The target is a chalcone isomerase domain-containing protein from Cyanobacteriota.

Target sequence: MALGFTHGLVWAIAALAFTAQPGWALPGQTVNLTETWIRNNPTLEPGPNERLTVNRLVSPGQRFTFQASVFPVVGVVPISDRRQIRTERFSLVDYANPIDSDRLNESLRAIYGQEIFNDYRQGTVLMRYPERGRRPAPTDNPNLFLRGEVREGERFAYWQEIAYDRSGTAYLGRMVVFLKDDLPALQAQLNL

Starting minibinder: MRRRLDDDDMEFLLELEFRFLFRDFGEEAADDPEIVDERLDEMLKNAIEMFASVNGRPATDEERARWRAMGDAIVARYRAA

This is the structural model for those sequences.
């Protein structure tokens, strides 16, 4: 029957999805709620054995990953605190079409929705690297180049990085959504 | 831009992934063998699959072994730091 869309069923599904909105499955939530949110997220599409991670080759030369973790962006937590998701991160690797910040920003919106995207967009930039007159931290690989940005939103903190290969092509980008309480530790690490 | 991946590209990708790993878990957490070893296996699997998808052929056993050795060397550098 092509008329399978009843208003009651659609509202019930939308209500459950709305109830499981970013506030339920973002950093700060339990592992179990986050796994449920990932399984039901139409953008993430986890495989049958994936719980807190998503990892797929989207097309030749393009990989998407997502990971929710109980570990903070920097440092360790006691075992008793390893019940709460502290970070959620995604990355794009693309050897066919160079990565830019617009693709990462659109991925954030597609994964988390407009409310979180607005929190990110309206956030205060706390750090950007390389910044004029400052050098990025040294790396063991002299051809590795990163551009990054740390933002503080009203609800969460956001850490974006784009990596460039030896030819100057942006082949990898990532975004980390994390608890604002973890900002001081991240800022200290990046200044080192 | 269309390209083929070579050993330098594979090393560059692995190096970046481990840099993110060691920053994401910090120095103390990154020394945890369970976290690092599981992530190395996953990163190698992903990189090998990416190689095949870009280059249009599977990696050889010799290439896989070489990239595993690259990953092990990268881990060793971060653990010694």
């Amino acid at each position: 029957m092509a008329l399978g869309f009843t208003h009651g069923l659609v509202w019930a599904i939308a209500a459950l999805a709305f109830t499981a909105q970013p506030g339920w499955a973002l950093p700060g939530q339990t592992v179990n709620l986050t796994e449920t949110w990932i399984r039901n997220n139409p953008t993430l599409e986890p495989g049958p054995n994936e719980r807190l991670t998503v990892n797929r080759l989207v097309s030749p030369g393009q990989r998407f990953t997502f990971q929710a973790s109980v570990f903070p962006v920097v440092g360790v937590v006691p075992i008793s605190d390893r019940r709460q998701i502290r970070t959620e991160r995604f990355s794009l690797v693309d050897y066919a079409n160079p990565i830019d910040s617009d693709r990462l920003n659109e991925s954030l919106r597609a994964i988390y929705g407009q409310e979180i995207f607005n929190d990110y967009r309206q956030g205060t930039v706390l750090m950007r690297y390389p910044e004029r007159g400052r050098r990025p931290a040294p790396t063991d690989n002299p051809n590795l180049f990163l551009r990054g940005e740390v933002r503080e939103g009203e609800r969460f903190a956001y850490w974006q990085e784009i990596a460039y290969d030896r030819s100057g092509t942006a082949y990898l980008g990532r975004m980390v959504v994390f608890l604002k309480d973890d900002l001081p530790a991240l800022q200290a690490q990046l200044n080192l | 831009m269309r390209r083929r991946l070579d050993d330098d590209d594979m090393e560059f990708l692995l190096e970046l992934e481990f840099r993110f790993l060691f920053r994401d878990f910090g120095e103390e957490a990154a020394d945890d063998p369970e976290i690092v070893d599981e992530r190395l296996d996953e990163m190698l699997k992903n990189a090998i699959e990416m190689f095949a998808s870009v280059n249009g052929r599977p990696a050889t056993d010799e290439e896989r072994a070489r990239w595993r050795a690259m990953g092990d060397a990268i881990v060793a550098r971060y653990r010694a730091a």

All structures and effects described here come from computational predictions assessed at the binding interface, not from measurements.

Step 1 mutates the binder with D6E and M50V, which is predicted to strongly destabilize the complex. M50, on helix 3, lies against target L57, G61, Q62, R63, V93 and Y95. The shorter, branched valine reaches only R63 and Y95, and binder V54 also loses Y95. Loop position 6 has no lasting target contact either way, so methionine's lost reach is the likelier cause. Neither mutation is kept.

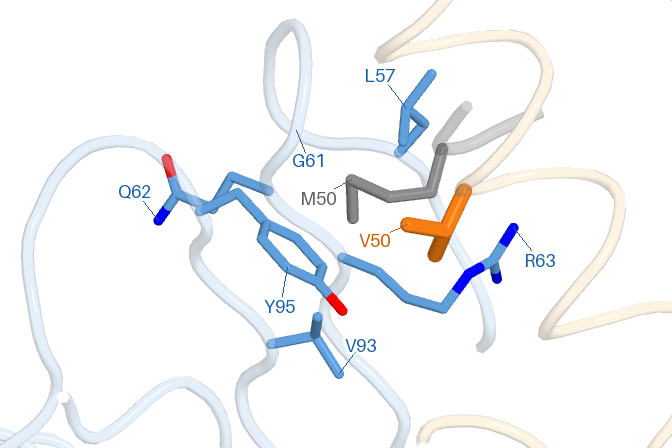
M50V, with the old side chain in gray, the new one in orange, and target L57, G61, Q62, R63, V93 and Y95 in blue. These views use one predicted model apiece and draw its polar contacts as dashes; the text goes by what most predictions agree on, which may be fewer bonds.

Step 2 tries F12I and R39E, and predicted stability stays about the same. On helix 1, F12 covers target N143, L144, Y164, D165 and Y171, whereas isoleucine retains only N143. Position 39 stays clear of the target. Binder L13 picks up target Y95, which might compensate, but the contacts don't really explain why so much lost packing costs so little. The starting design remains the running best.

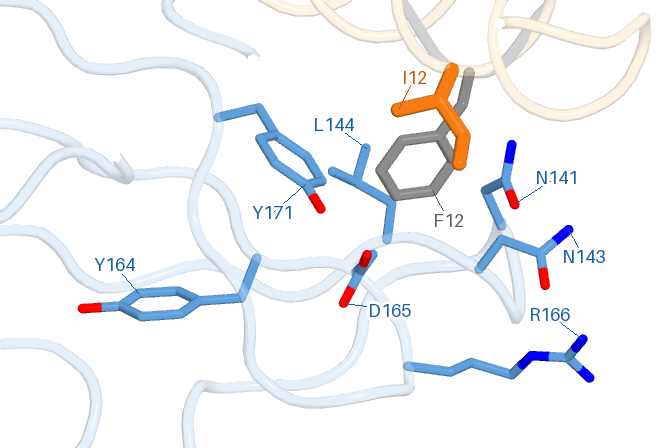
F12I beside target N143, L144, Y164, D165 and Y171.

In step 3, D6Y with F20M is predicted to destabilize the complex. The F20 ring on helix 1 rests on target L146, L172 and R174. Methionine keeps R174 but loses the leucines, suggesting that a flexible chain fills this spot less well than a broad ring. Y6 finds no stable partner, and although L13 again gains target Y95, the pair is dropped.

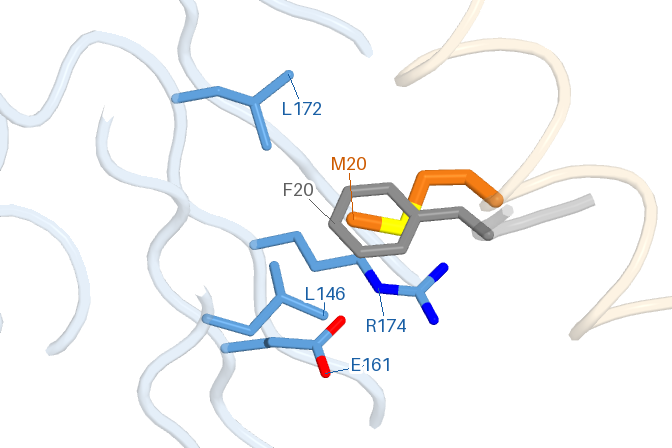
F20M with target L146, E161, L172 and R174.

Step 4 brings L5D and R23L. The pair is predicted to destabilize the complex severely, and the binder cannot be placed reliably. Loop residue L5 had packed on target Y95. R23, on helix 1, had lain against target W159 and formed a salt bridge with E161, despite the like charge of nearby R174. Leucine cannot make that bridge, and aspartate puts a charge where a hydrophobic contact was. Either could be responsible, and both are discarded.

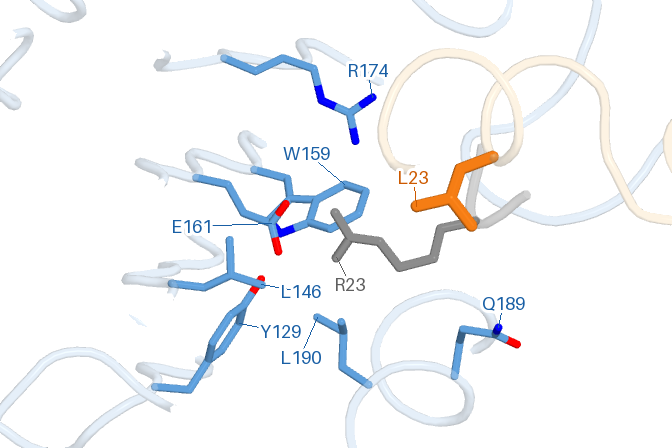
R23L among target residues including W159, E161 and R174.

Step 5, R19Y plus G26P, is predicted to stabilize the complex. On helix 1, R19 only grazes target T139, L144 and L146, while tyrosine packs against them, plausibly because a ring suits this largely nonpolar patch. Position 26 trades a faint contact with target G75 for one with Q189, though proline could also stiffen the start of helix 2.

Elsewhere, binder R3 gains a hydrogen bond to target Y171, and binder D9 and L13 meet target Y95, which V54 loses. Binder D24 gives up its salt bridge to target R89. The credit can't be divided, and both mutations enter the new running best.

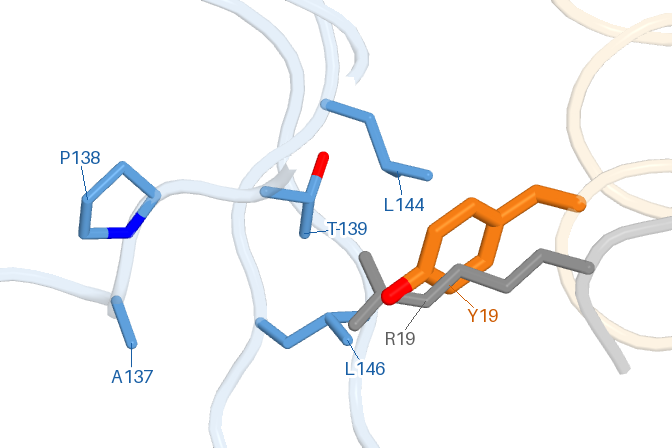
R19Y next to target T139, L144 and L146.

Step 6 combines F25Q and M50S, with a destabilizing predicted effect. The loop residue F25 sits against target F71, V73, V74 and G75, where polar glutamine holds no contact. Serine at 50 merely brushes target L57 and R63, and binder S53 loses its hydrogen bond to the target G61 backbone. Each mutation removes hydrophobic packing, so the blame may be shared. The running best stands.

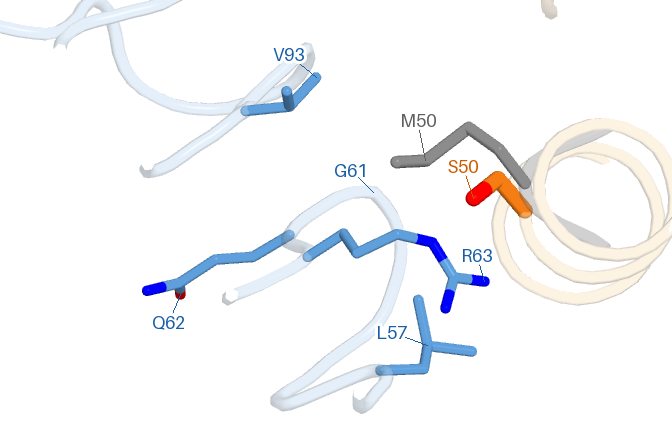
M50S facing target L57, G61, Q62, R63 and V93.

With D24E and S53M in step 7, the complex is predicted to be strongly destabilized. At the end of helix 1, D24 packs on target W159, pairs with R174 and makes a backbone hydrogen bond to G75. The longer glutamate adds a salt bridge to target R89, but comes close to the negative E161 and loses the G75 bond. On helix 3, M53 keeps serine's packing on target L57 and P60 but not its hydrogen bond to G61. Short polar residues seem to fit these sites better, and both are retained.

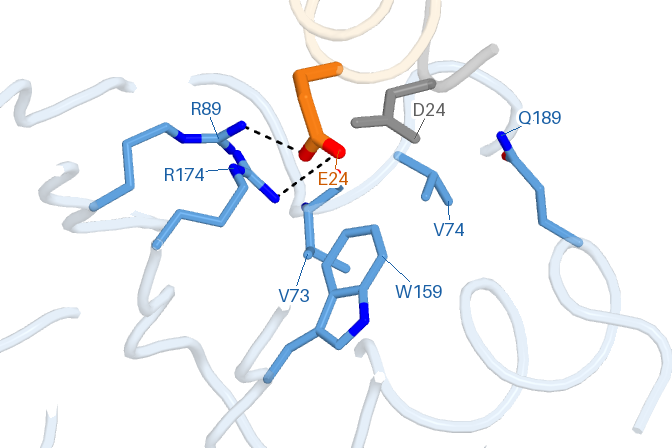
D24E with target V74, R89, W159 and R174.

Step 8 introduces D9E and F25L, which leave predicted stability essentially unchanged. Binder D9 packs on target Y95, while glutamate only skims Y95 and Y171. Leucine at 25 gives up the ring's packing for a light touch on target G75. Meanwhile binder F20 gains target A163, and D24 regains its bridge to target R89 while losing the G75 bond. These shifts may cancel out, and neither mutation is adopted.

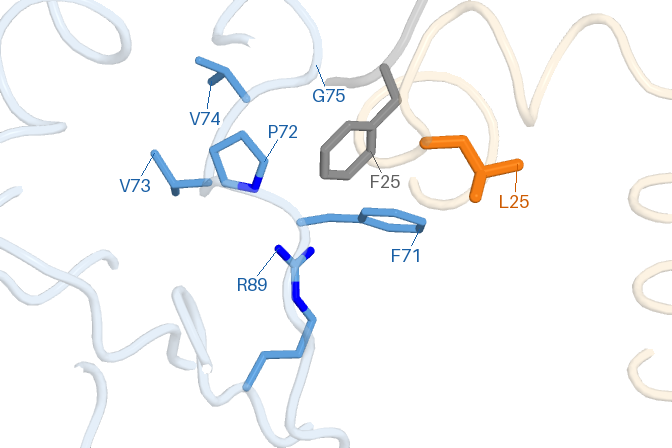
F25L alongside target F71 through G75 and R89.

Step 9 makes L5G and Y19F, a combination predicted to stabilize the complex. Phenylalanine packs on target T139, L144 and L146 just as tyrosine did, so the hydroxyl looks dispensable. Glycine nearly abandons target Y95, but a more flexible loop may let its neighbors settle: binder D9 now packs on and hydrogen bonds to target Y171, and L13 reaches target V93. Hydrogen bonds from binder R3 to target Y171 and binder N46 to target R63 disappear. Which mutation matters more is unresolved, and both go into the running best.

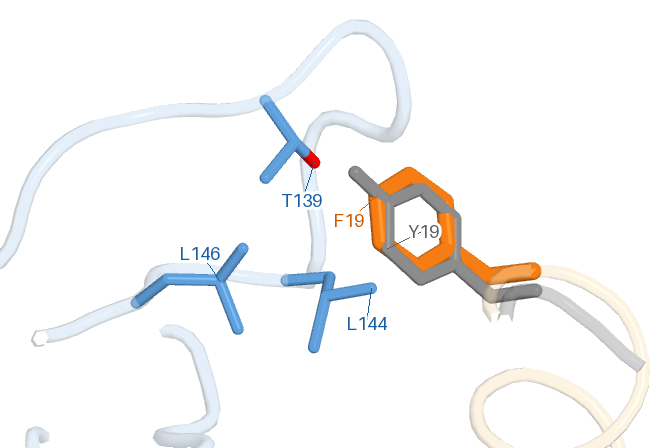
Y19F against target T139, L144 and L146.

Step 10 tests L16E and R23E, and the prediction is severe destabilization, with no dependable binding pose. L16, on helix 1, had nestled against target L144, A163 and L172, a poor environment for a charge. Reversing the charge at 23 would replace the salt bridge to target E161 with repulsion. Both are plausible causes, and the pair is set aside.

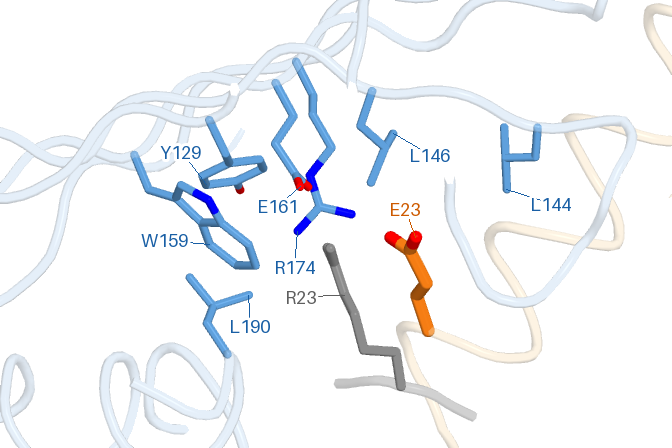
R23E overlaid on the running best's pose, with target W159, E161 and R174.

F12L and R23L, in step 11, are also predicted to destabilize the complex heavily, leaving its arrangement uncertain. F12 had spanned target L144, A163, Y164, D165 and Y171. Since isoleucine was tolerated there in step 2, suspicion falls more on the loss of R23 and its bridge to target E161. The running best is unchanged.

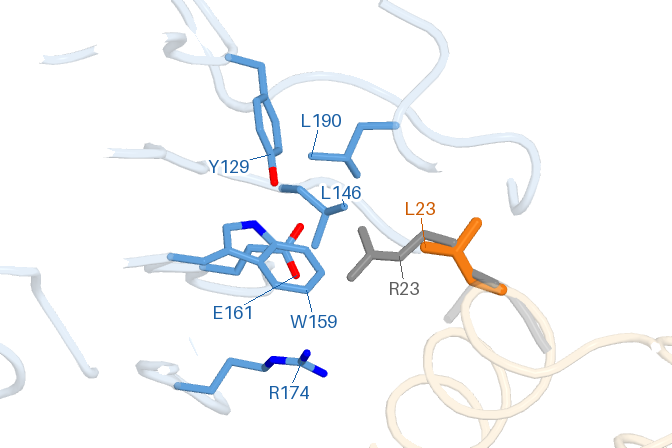
R23L superimposed on the running best's pose, near target W159, E161 and R174.

Step 12 pairs R4K with F25W, for no appreciable change in predicted stability. Loop residue R4 packs on target Y95 and Y171 and hydrogen bonds to Y171. Lysine does neither, though binder R3 takes over the packing. Tryptophan at 25 keeps target V74 and G75, adds F71 and R89, and hydrogen bonds to the P72 backbone. There is evidently room for a larger ring, but without a net gain neither mutation is kept.

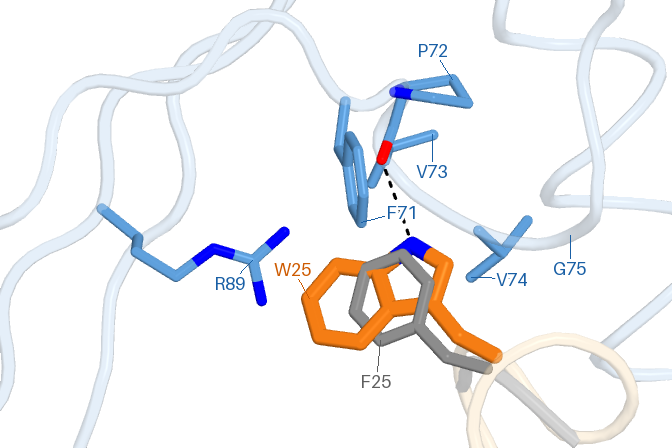
F25W with target F71, P72, V74, G75 and R89.

For step 13, the mutations are R23M and F25L. They are predicted to destabilize the complex drastically, and no convincing pose emerges. F25 had rested on target V74 and G75, but leucine was tolerated there in step 8, which points toward position 23. Methionine resembles arginine's long nonpolar stem yet cannot pair with target E161, so the charged tip probably matters. Both mutations are rejected.

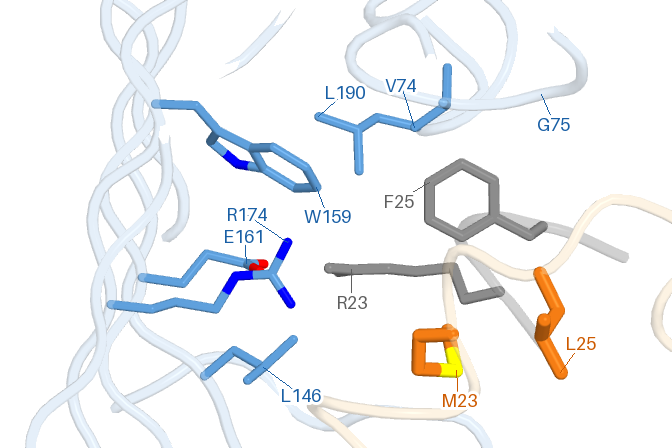
R23M and F25L placed on the running best's pose, with target V74, G75, W159 and E161.

Step 14 applies F19L and R23P, and large destabilization is predicted, again without a trustworthy pose. Leucine offers less surface than F19 to target T139, L144 and L146. Proline removes the bridge to target E161 and may distort helix 1. R23 has never been changed alone, but every variant lacking it has failed to dock confidently. This one is dropped too.

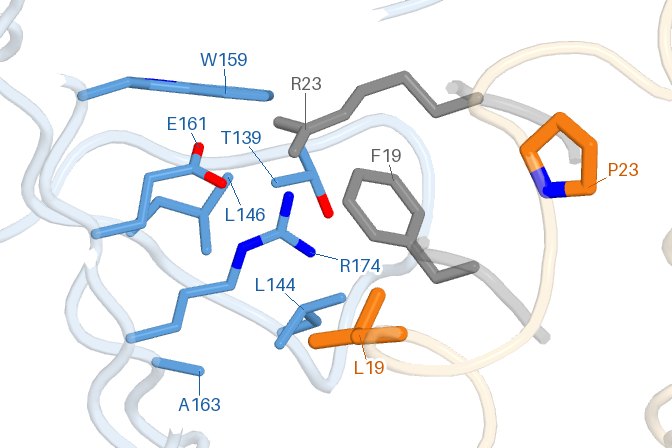
F19L and R23P mapped onto the running best's pose, with target T139, L144, L146, W159 and E161.

In step 15, G5F and E49F are predicted to strongly destabilize the complex. F5 restores packing on target Y95, and F49, on helix 3, packs on target L57 as glutamate did. However, binder D9 leaves target Y171 to hydrogen bond with Y95, and L13 loses target V93. That undoes the gains of step 9, perhaps because a bulky residue at 5 displaces its neighbors, though the contacts don't fully explain the size of the drop. Neither mutation stays.

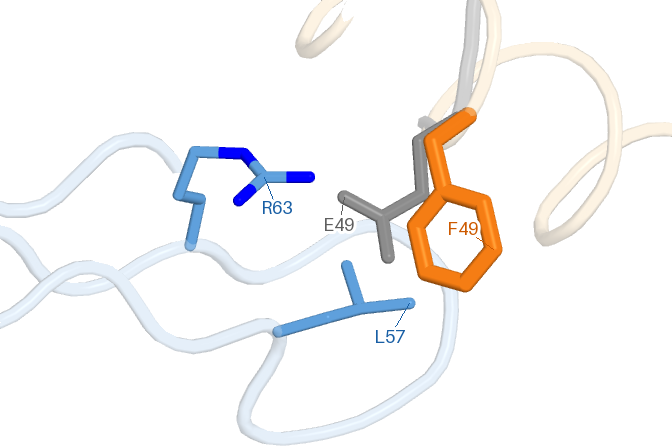
E49F beside target L57 and R63.

The best design overall comes from step 9. It carries L5G, R19F and G26P relative to the start and has a confidently predicted interface.

Final sequence: MRRRGDDDDMEFLLELEFFFLFRDFPEEAADDPEIVDERLDEMLKNAIEMFASVNGRPATDEERARWRAMGDAIVARYRAA

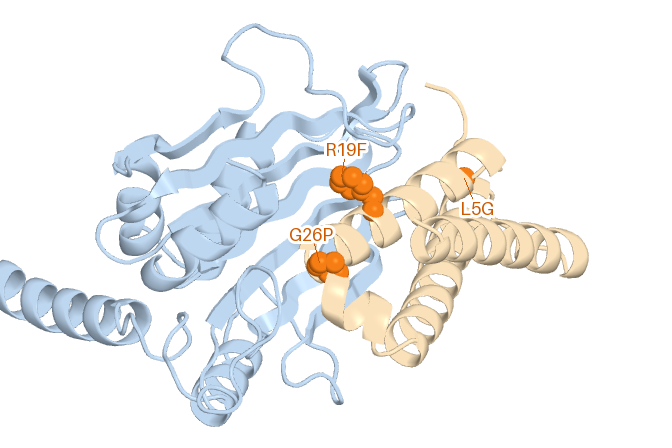
The whole final complex, with the target in pale blue, the binder in pale orange and side chains that differ from the start as orange spheres.

The predictions favor a binder whose helix 1 lays hydrophobic residues on the target's strands: L16 against target L144, A163 and L172, an aromatic ring at 19 against T139, L144 and L146, and phenylalanine at 20 beside R174. The strongest pattern is arginine at 23, lying on target W159 and paired with E161, with a short aspartate at 24 meeting target R174. On helix 3, they favor a long methionine at 50 across target L57, R63 and V93, and serine at 53 bonding to the G61 backbone.

Glycine at 5 and proline at 26 belong to the favored combination, while positions 12 and 25 accept some other hydrophobic residues. Since mutations came in pairs, these preferences remain inferences. The predictions argue against replacing R23, shortening M50, putting charge at 16, lengthening D24 and S53 together, or adding aromatic bulk at both 5 and 49.